# A helical minibinder against an anti-sigma factor antagonist

The starting design is a 92-residue minibinder with four helices. It rests its first, second and fourth helices, along with one loop, against a bacterial anti-sigma factor antagonist. Nothing here comes from experiment: the structures and the effects on binding are all computed predictions.

Target sequence: MSTQPKRRGLEVEDHGEITVVNFIDKKILDEQSIQKIGEDLFSLVDELGRKKILINFSNVEYLSSAALGKFITLNKKVNASGGKLVMCNINDDIFEVFEITKLNKLFNILKDEQTGLQAF

Starting binder sequence: RRRRRRRRREEEEEEEAEARLIRLLRLGQPAAAALVIFRQLKDLGSDLDDEELIEAAVEIALNVFRRYFPDASPRRIERFRSDARELLRALV

This is the structural model for those sequences.
Amino acid sequence: MSTQPKRRGLEVEDHGEITVVNFIDKKILDEQSIQKIGEDLFSLVDELGRKKILINFSNVEYLSSAALGKFITLNKKVNASGGKLVMCNINDDIFEVFEITKLNKLFNILKDEQTGLQAF
Amino acid sequence: RRRRRRRRREEEEEEEAEARLIRLLRLGQPAAAALVIFRQLKDLGSDLDDEELIEAAVEIALNVFRRYFPDASPRRIERFRSDARELLRALV
């Protein structure tokens, strides 16, 4: 577990082969923050070659529609590299958006971090 | 009998889908509404390419949005188009 931030907007730690991503900000709303988070997420695949990525939304209270595109793109990158992306701890309001849009069918969404770590 | 059962199911699904679109719009998620419409168009088996489907979905979602928010500013409408296009292009 790293004691220093490796990504602005994100905290990244390893659990064996699994890369666990946590968000520092509770609200992912503004264009600059969304762009930076996207770049940091994509670098995990493109630069660091991470194949097993668990995204923990426990700190995220609000997620704009524009941010959804970044997660769709990340999912494509991870799958194309032969990896697996899992999401966990999505609150009820955000999960409803996933259900309505059927993004819950695209992503592997699990209840919590423990269950998410077991999905690899 | 079979025709009535299928029509009733289709009406219930359409009403539920419309309610979900309205809910997304009320939640301030207009780009997500366009995604719902895009998926519906893809399910119909259209011959349109992805870019054509994206533009169709955005315009349909915008028409629904304008009916429920008739006083939306031009800036809000343009933000709607931009966000919806960006989201759908990531999907394809």

Helices 1 and 2 gather around the target segment from E96 to L103. On helix 1, binder R20, R23 and L24 converge on target I100, with R23 also forming a salt bridge to target E96 and L24 reaching target V97. On helix 2, binder L35 and V36 between them cover target I100, T101 and L103, while binder R39 hydrogen-bonds to the backbone of T101.

The other side of the site runs from target S65 to K76. Binder Q29, in the loop after helix 1, hydrogen-bonds to S65. On helix 4, binder L87 lies against target L68, binder A90 sits over target G69 and I72, and the backbone of binder A90 and L91 accepts hydrogen bonds from target K76.

## Around target I100 and T101

The first variant, R20K, ranks higher than the starting design and becomes the best design so far. The lysine leans on target I100 just as the arginine did, and it also brings its positive charge near target K102, which would ordinarily be unfavorable. The contacts do not explain the gain.

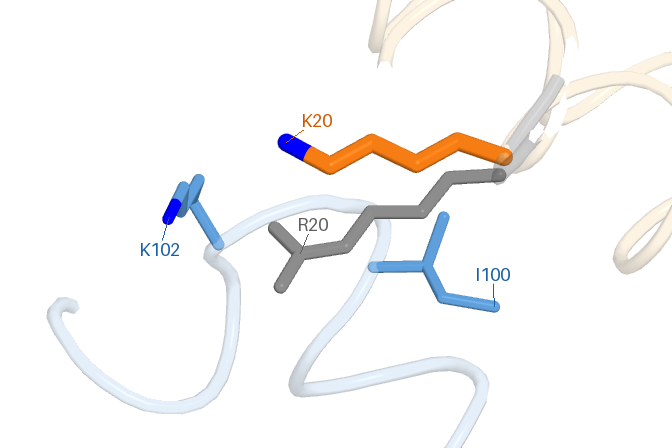
Binder R20K beside target I100 and K102, with the old side chain in gray, the new one in orange and target residues in blue. The close-ups each come from a single predicted structure, whose polar contacts are dashed; the discussion ignores those that don't recur across predictions.

L35R with E86H makes predicted binding much weaker, and both mutations are dropped. Binder L35 had lain against target T101 and L103, and binder E86 on helix 4 had formed a salt bridge with target K70. The variant cannot be placed reliably on the target, so there are no new contacts to inspect. Burying a charge where a leucine sat is plausibly costly, but so is giving up the salt bridge, and the two effects cannot be separated.

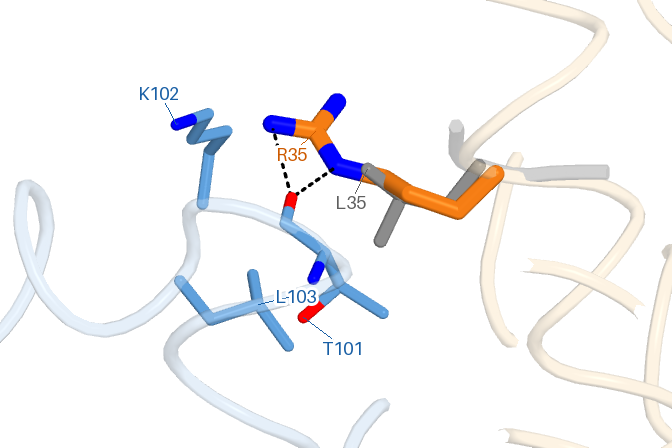
Binder L35R with target T101, K102 and L103.

## The loop and the polar contacts

Q29A together with A90M ranks far below the best design so far. In that design, binder Q29 hydrogen-bonds to the backbone of target L63 and S65 and to the S65 side chain, and it touches target V97. An alanine side chain can make no such bonds. Meanwhile binder A90 sits close over target G69 and I72, where a methionine may not fit. Either mutation could be why the variant has no well-defined position on the target.

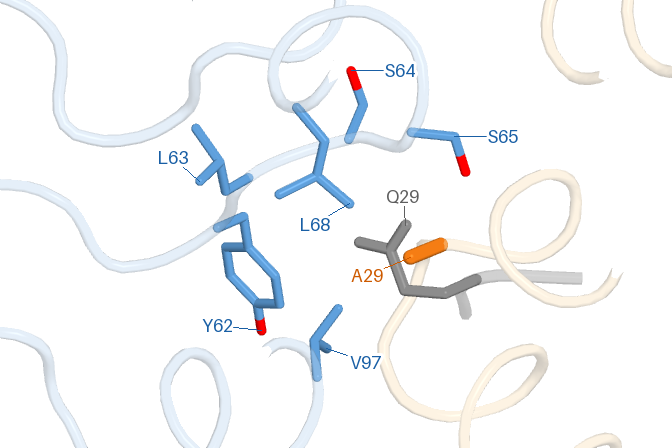
Binder Q29A among target Y62, L63, S64, S65, L68 and V97.

Pairing R39L with D83A is predicted to impair binding severely, again leaving the arrangement of the complex uncertain. Binder R39 had bonded to the backbone of target T101 and lain along target K102, whereas binder D83 on helix 4 only grazed target A66. Leucine cannot replace that hydrogen bond, which makes R39L the likelier culprit, although it is not tested alone.

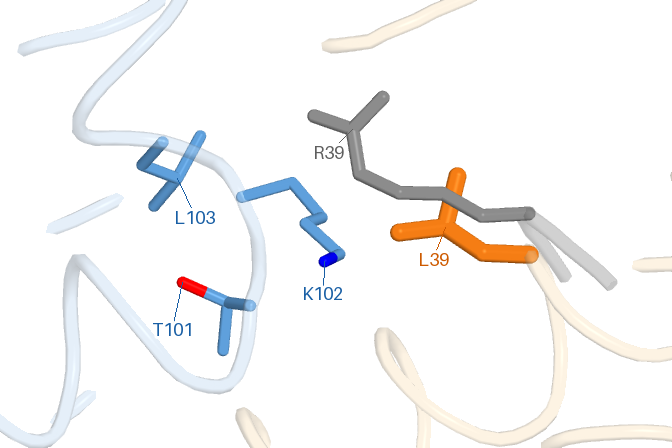
Binder R39L next to target T101, K102 and L103.

With Q29N and R39N, predicted affinity is higher, and both are carried forward. Binder N29 still bonds to the backbone of target L63 and S65. It now rests against S65, giving up the bond to that side chain and the contact with target V97. Binder N39 keeps the bond to the backbone of target T101 but leaves target K102.

Both asparagines thus preserve hydrogen bonds to the target's main chain, which alanine and leucine side chains cannot do. Removing a positive charge beside K102 may also help, but the gain belongs to the pair.

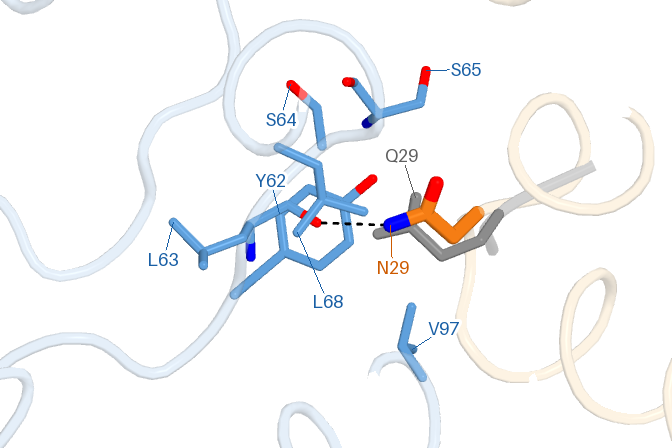
Binder Q29N with target Y62, L63, S64, S65, L68 and V97.

## Helix 4 and the patch around target L103

R79F, on helix 4, is predicted to bind far worse and is not kept. Binder R79 makes only glancing contact with target L29 and E31, yet the variant no longer settles into a dependable binding position. Such light contact hardly explains so large a loss. The arginine may offer longer-range attraction to E31, or a phenylalanine here may disturb the binder itself.

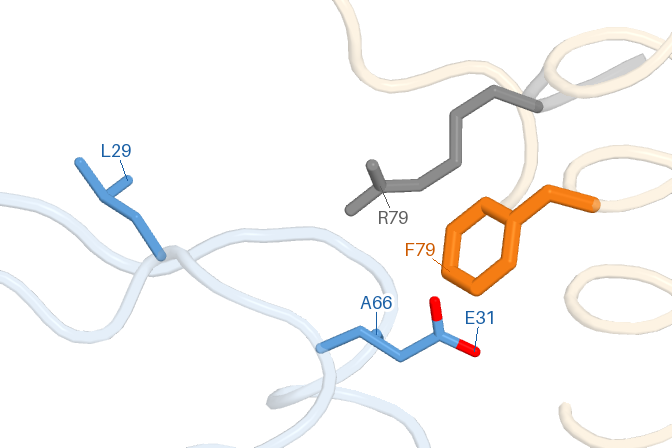
Binder R79F near target L29, E31 and A66.

The variant combining L35A and L87K ranks much lower, and its placement on the target is unreliable. Both mutations take away a leucine that covers target surface: binder L35 over T101 and L103, and binder L87 over L68. Alanine probably leaves a gap, and lysine brings a charge to a nonpolar neighbor. Their shares of the loss are unknown.

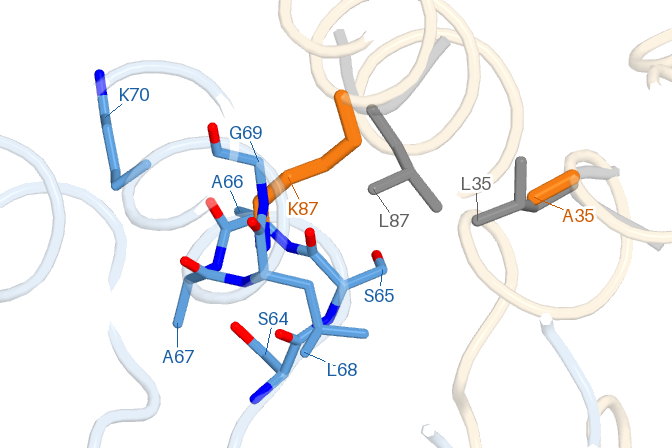
The L87K and L35A variant laid onto the earlier design's pose, with target S64, S65, A66, A67, L68, G69 and K70.

L35M with L91Y gives stronger predicted binding and becomes the best design so far. Binder M35 covers target T101 and L103 as the leucine did. Binder Y91 retains the backbone hydrogen bond to target K76, and its side chain now reaches target I72 and L103, while binder V36 slips away from target T101. An aromatic ring spread over those nonpolar residues is an attractive explanation, though the flexible methionine may contribute too.

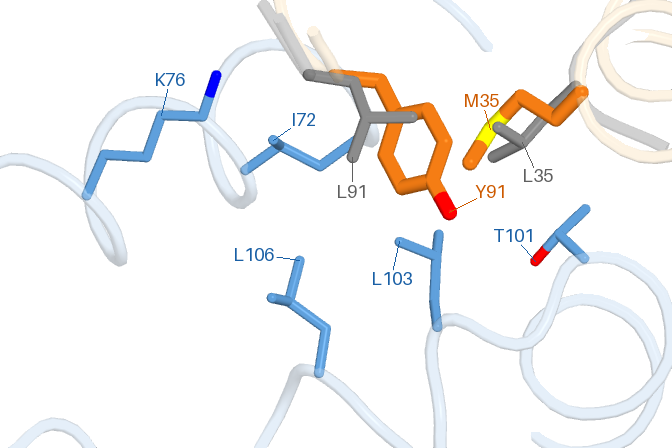
Binder L91Y and L35M with target I72, K76, T101, L103 and L106.

## Helix 1 and the turn into helix 2

A31P is predicted to improve binding and is retained. Binder A31, at the start of helix 2, only brushes target S65, whereas the proline ring sits against it. Proline is often comfortable at the start of a helix and may stiffen this turn.

Other contacts shift as well. Binder R23 regains contact with target E96 and I100, binder K20 is again near the like charge of target K102, and binder N29 loses its bond to the backbone of S65. The gain therefore need not come from the proline's own contact.

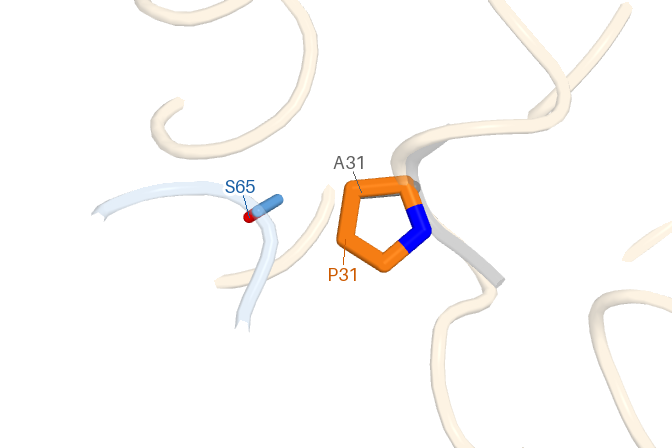
Binder A31P beside target S65.

With L27I, predicted affinity is far lower, so the leucine stays. Binder L27, on helix 1, spans target D93, E96 and V97, but isoleucine reaches only V97. The two residues have the same size and similar hydrophobicity, which points to shape. Isoleucine branches next to the backbone, while leucine carries its branch farther out, where it can apparently lie along the target helix.

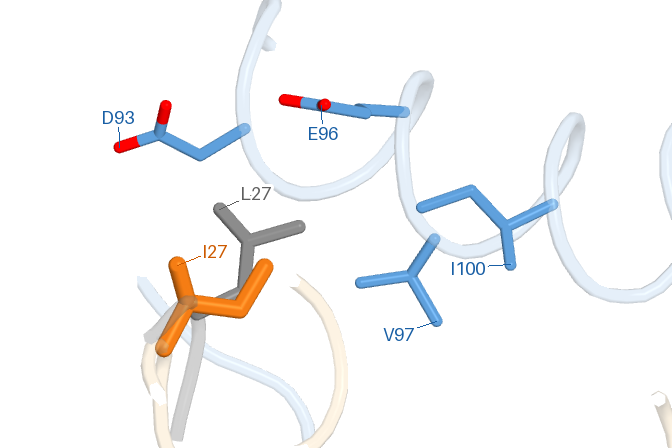
Binder L27I with target D93, E96, V97 and I100.

A17M and I60Q together rank higher, and both join the best design so far. Neither position, on binder helices 1 and 3 respectively, has a lasting contact with the target before or after. Binder V36 does recover its contact with target T101, so a small adjustment within the binder is possible, but no direct interaction accounts for the result.

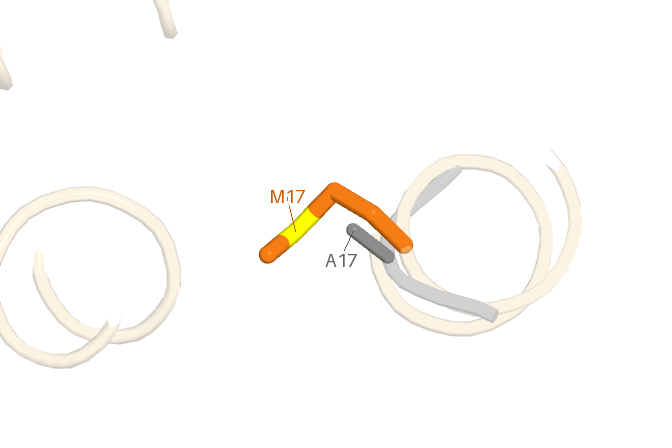
Binder A17M, with no target residue close enough to be drawn.

Predicted binding is stronger again with L25F, which is also kept. Neither leucine nor phenylalanine at this helix 1 position engages the target steadily. The neighboring binder L24 gains contact with target T101, however, and binder A90 loses contact with target I72. The larger ring may alter how the binder's helices sit together, making this another indirect effect.

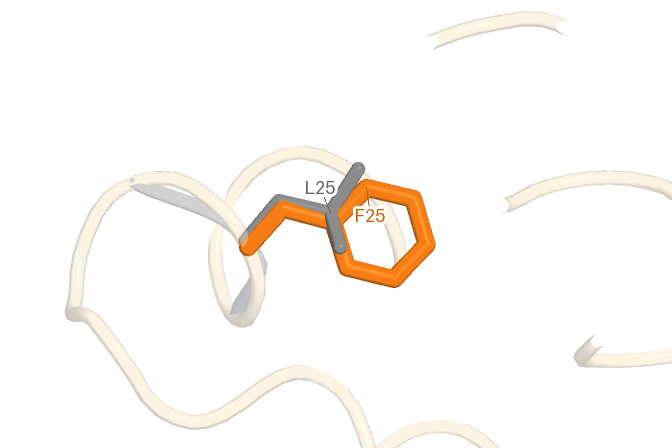
Binder L25F, with no target residue near enough to appear.

L27F is predicted to bind worse than the best design so far and is set aside. The phenylalanine touches target D93, E96 and V97, exactly the residues the leucine touches, so lost partners are not the reason. A broad, rigid ring may simply fit this surface less well. The loss is milder than with isoleucine, which is consistent with both reach and shape mattering here.

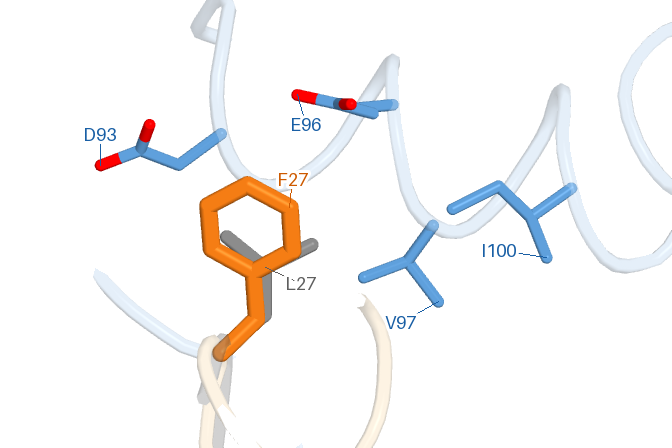
Binder L27F with target D93, E96, V97 and I100.

## Along helix 2

M35Y with D43F ranks lower, and neither is adopted. Binder Y35 still covers target T101 and L103, and binder position 43 has no stable target contact with either residue. Around them, binder N39 loses its bond to the backbone of T101, and binder Y91 comes away from target I72 and L103.

Binder N29 regains its bond to the backbone of target S65 and binder A90 returns to I72, but this apparently does not compensate. One reading is that a tyrosine at 35 crowds Y91 off L103, although an effect of D43F cannot be excluded.

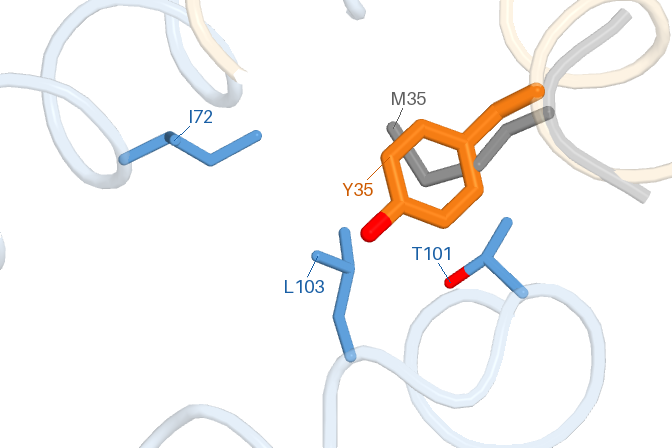
Binder M35Y with target I72, T101 and L103.

D43H alone leaves predicted binding about the same, so the aspartate remains. Neither side chain holds a contact with the target, and the negative charge at this binder position seems to matter little.

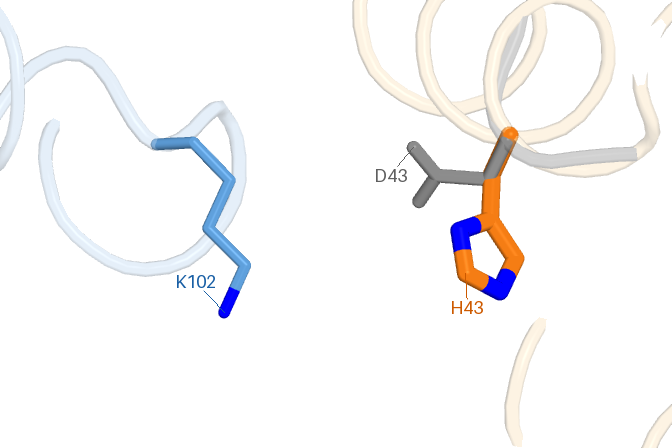
Binder D43H with target K102.

P31A, which restores the original residue, ranks about level with the best design so far, and the proline stays. The alanine once more only skims target S65, and binder N29 no longer rests against that serine. These contacts appear dispensable in the present background, which tempers the earlier result: whatever the proline contributed then, it is not clearly needed now.

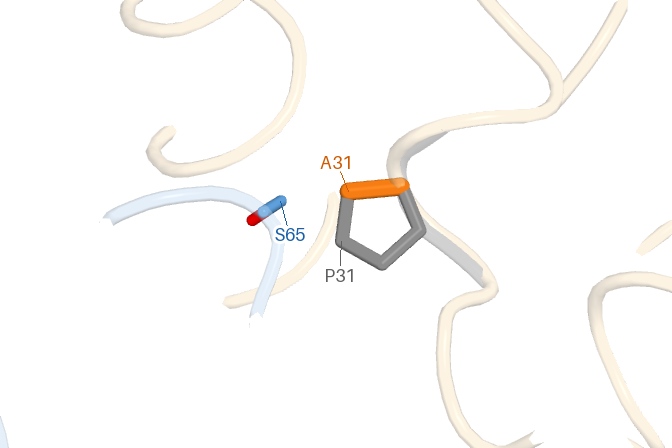
Binder P31A beside target S65.

## The interface as a whole

The best design overall is the one reached with L25F. It carries A17M, R20K, L25F, Q29N, A31P, L35M, R39N, I60Q and L91Y, ranks far higher than the starting design, and has a confidently predicted interface.

Final binder sequence: RRRRRRRRREEEEEEEMEAKLIRLFRLGNPPAAAMVIFNQLKDLGSDLDDEELIEAAVEQALNVFRRYFPDASPRRIERFRSDARELLRAYV

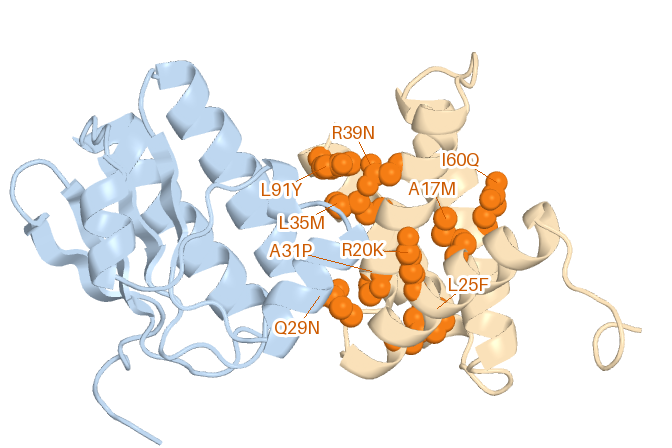
The whole final complex, with the target in pale blue, the binder in pale orange and side chains that differ from the start as orange spheres.

The predictions favor a binder that covers target V97, I100, T101 and L103 with well-fitted nonpolar side chains, here binder L24, L27, M35 and V36. Leucine is preferred at 27 over both isoleucine and phenylalanine. Leucine or methionine suits 35, while variants with arginine, alanine or tyrosine there all rank lower, though each carries a second mutation. At the rim, binder K20 and R23 flank target I100, and R23 pairs with target E96.

Around that patch, they favor side chains able to hydrogen-bond to the target's backbone, with asparagines at binder 29 and 39 reaching target L63 and T101. The binder's own backbone bonds to target Y62 through G28, and to target K76 through residues 90 to 92. On helix 4, the favored arrangement is a leucine at 87 against target L68, a small residue at 90 over target G69, and a tyrosine at 91 across target I72 and L103.

The predictions argue against bringing charge into the nonpolar contacts, against nonpolar replacements at binder 29 and 39, and against exchanging binder R79 for phenylalanine. Only the last of these rests on a single mutation. Positions away from the target can still raise predicted affinity, as F25 does, probably by adjusting how the contacting helices sit.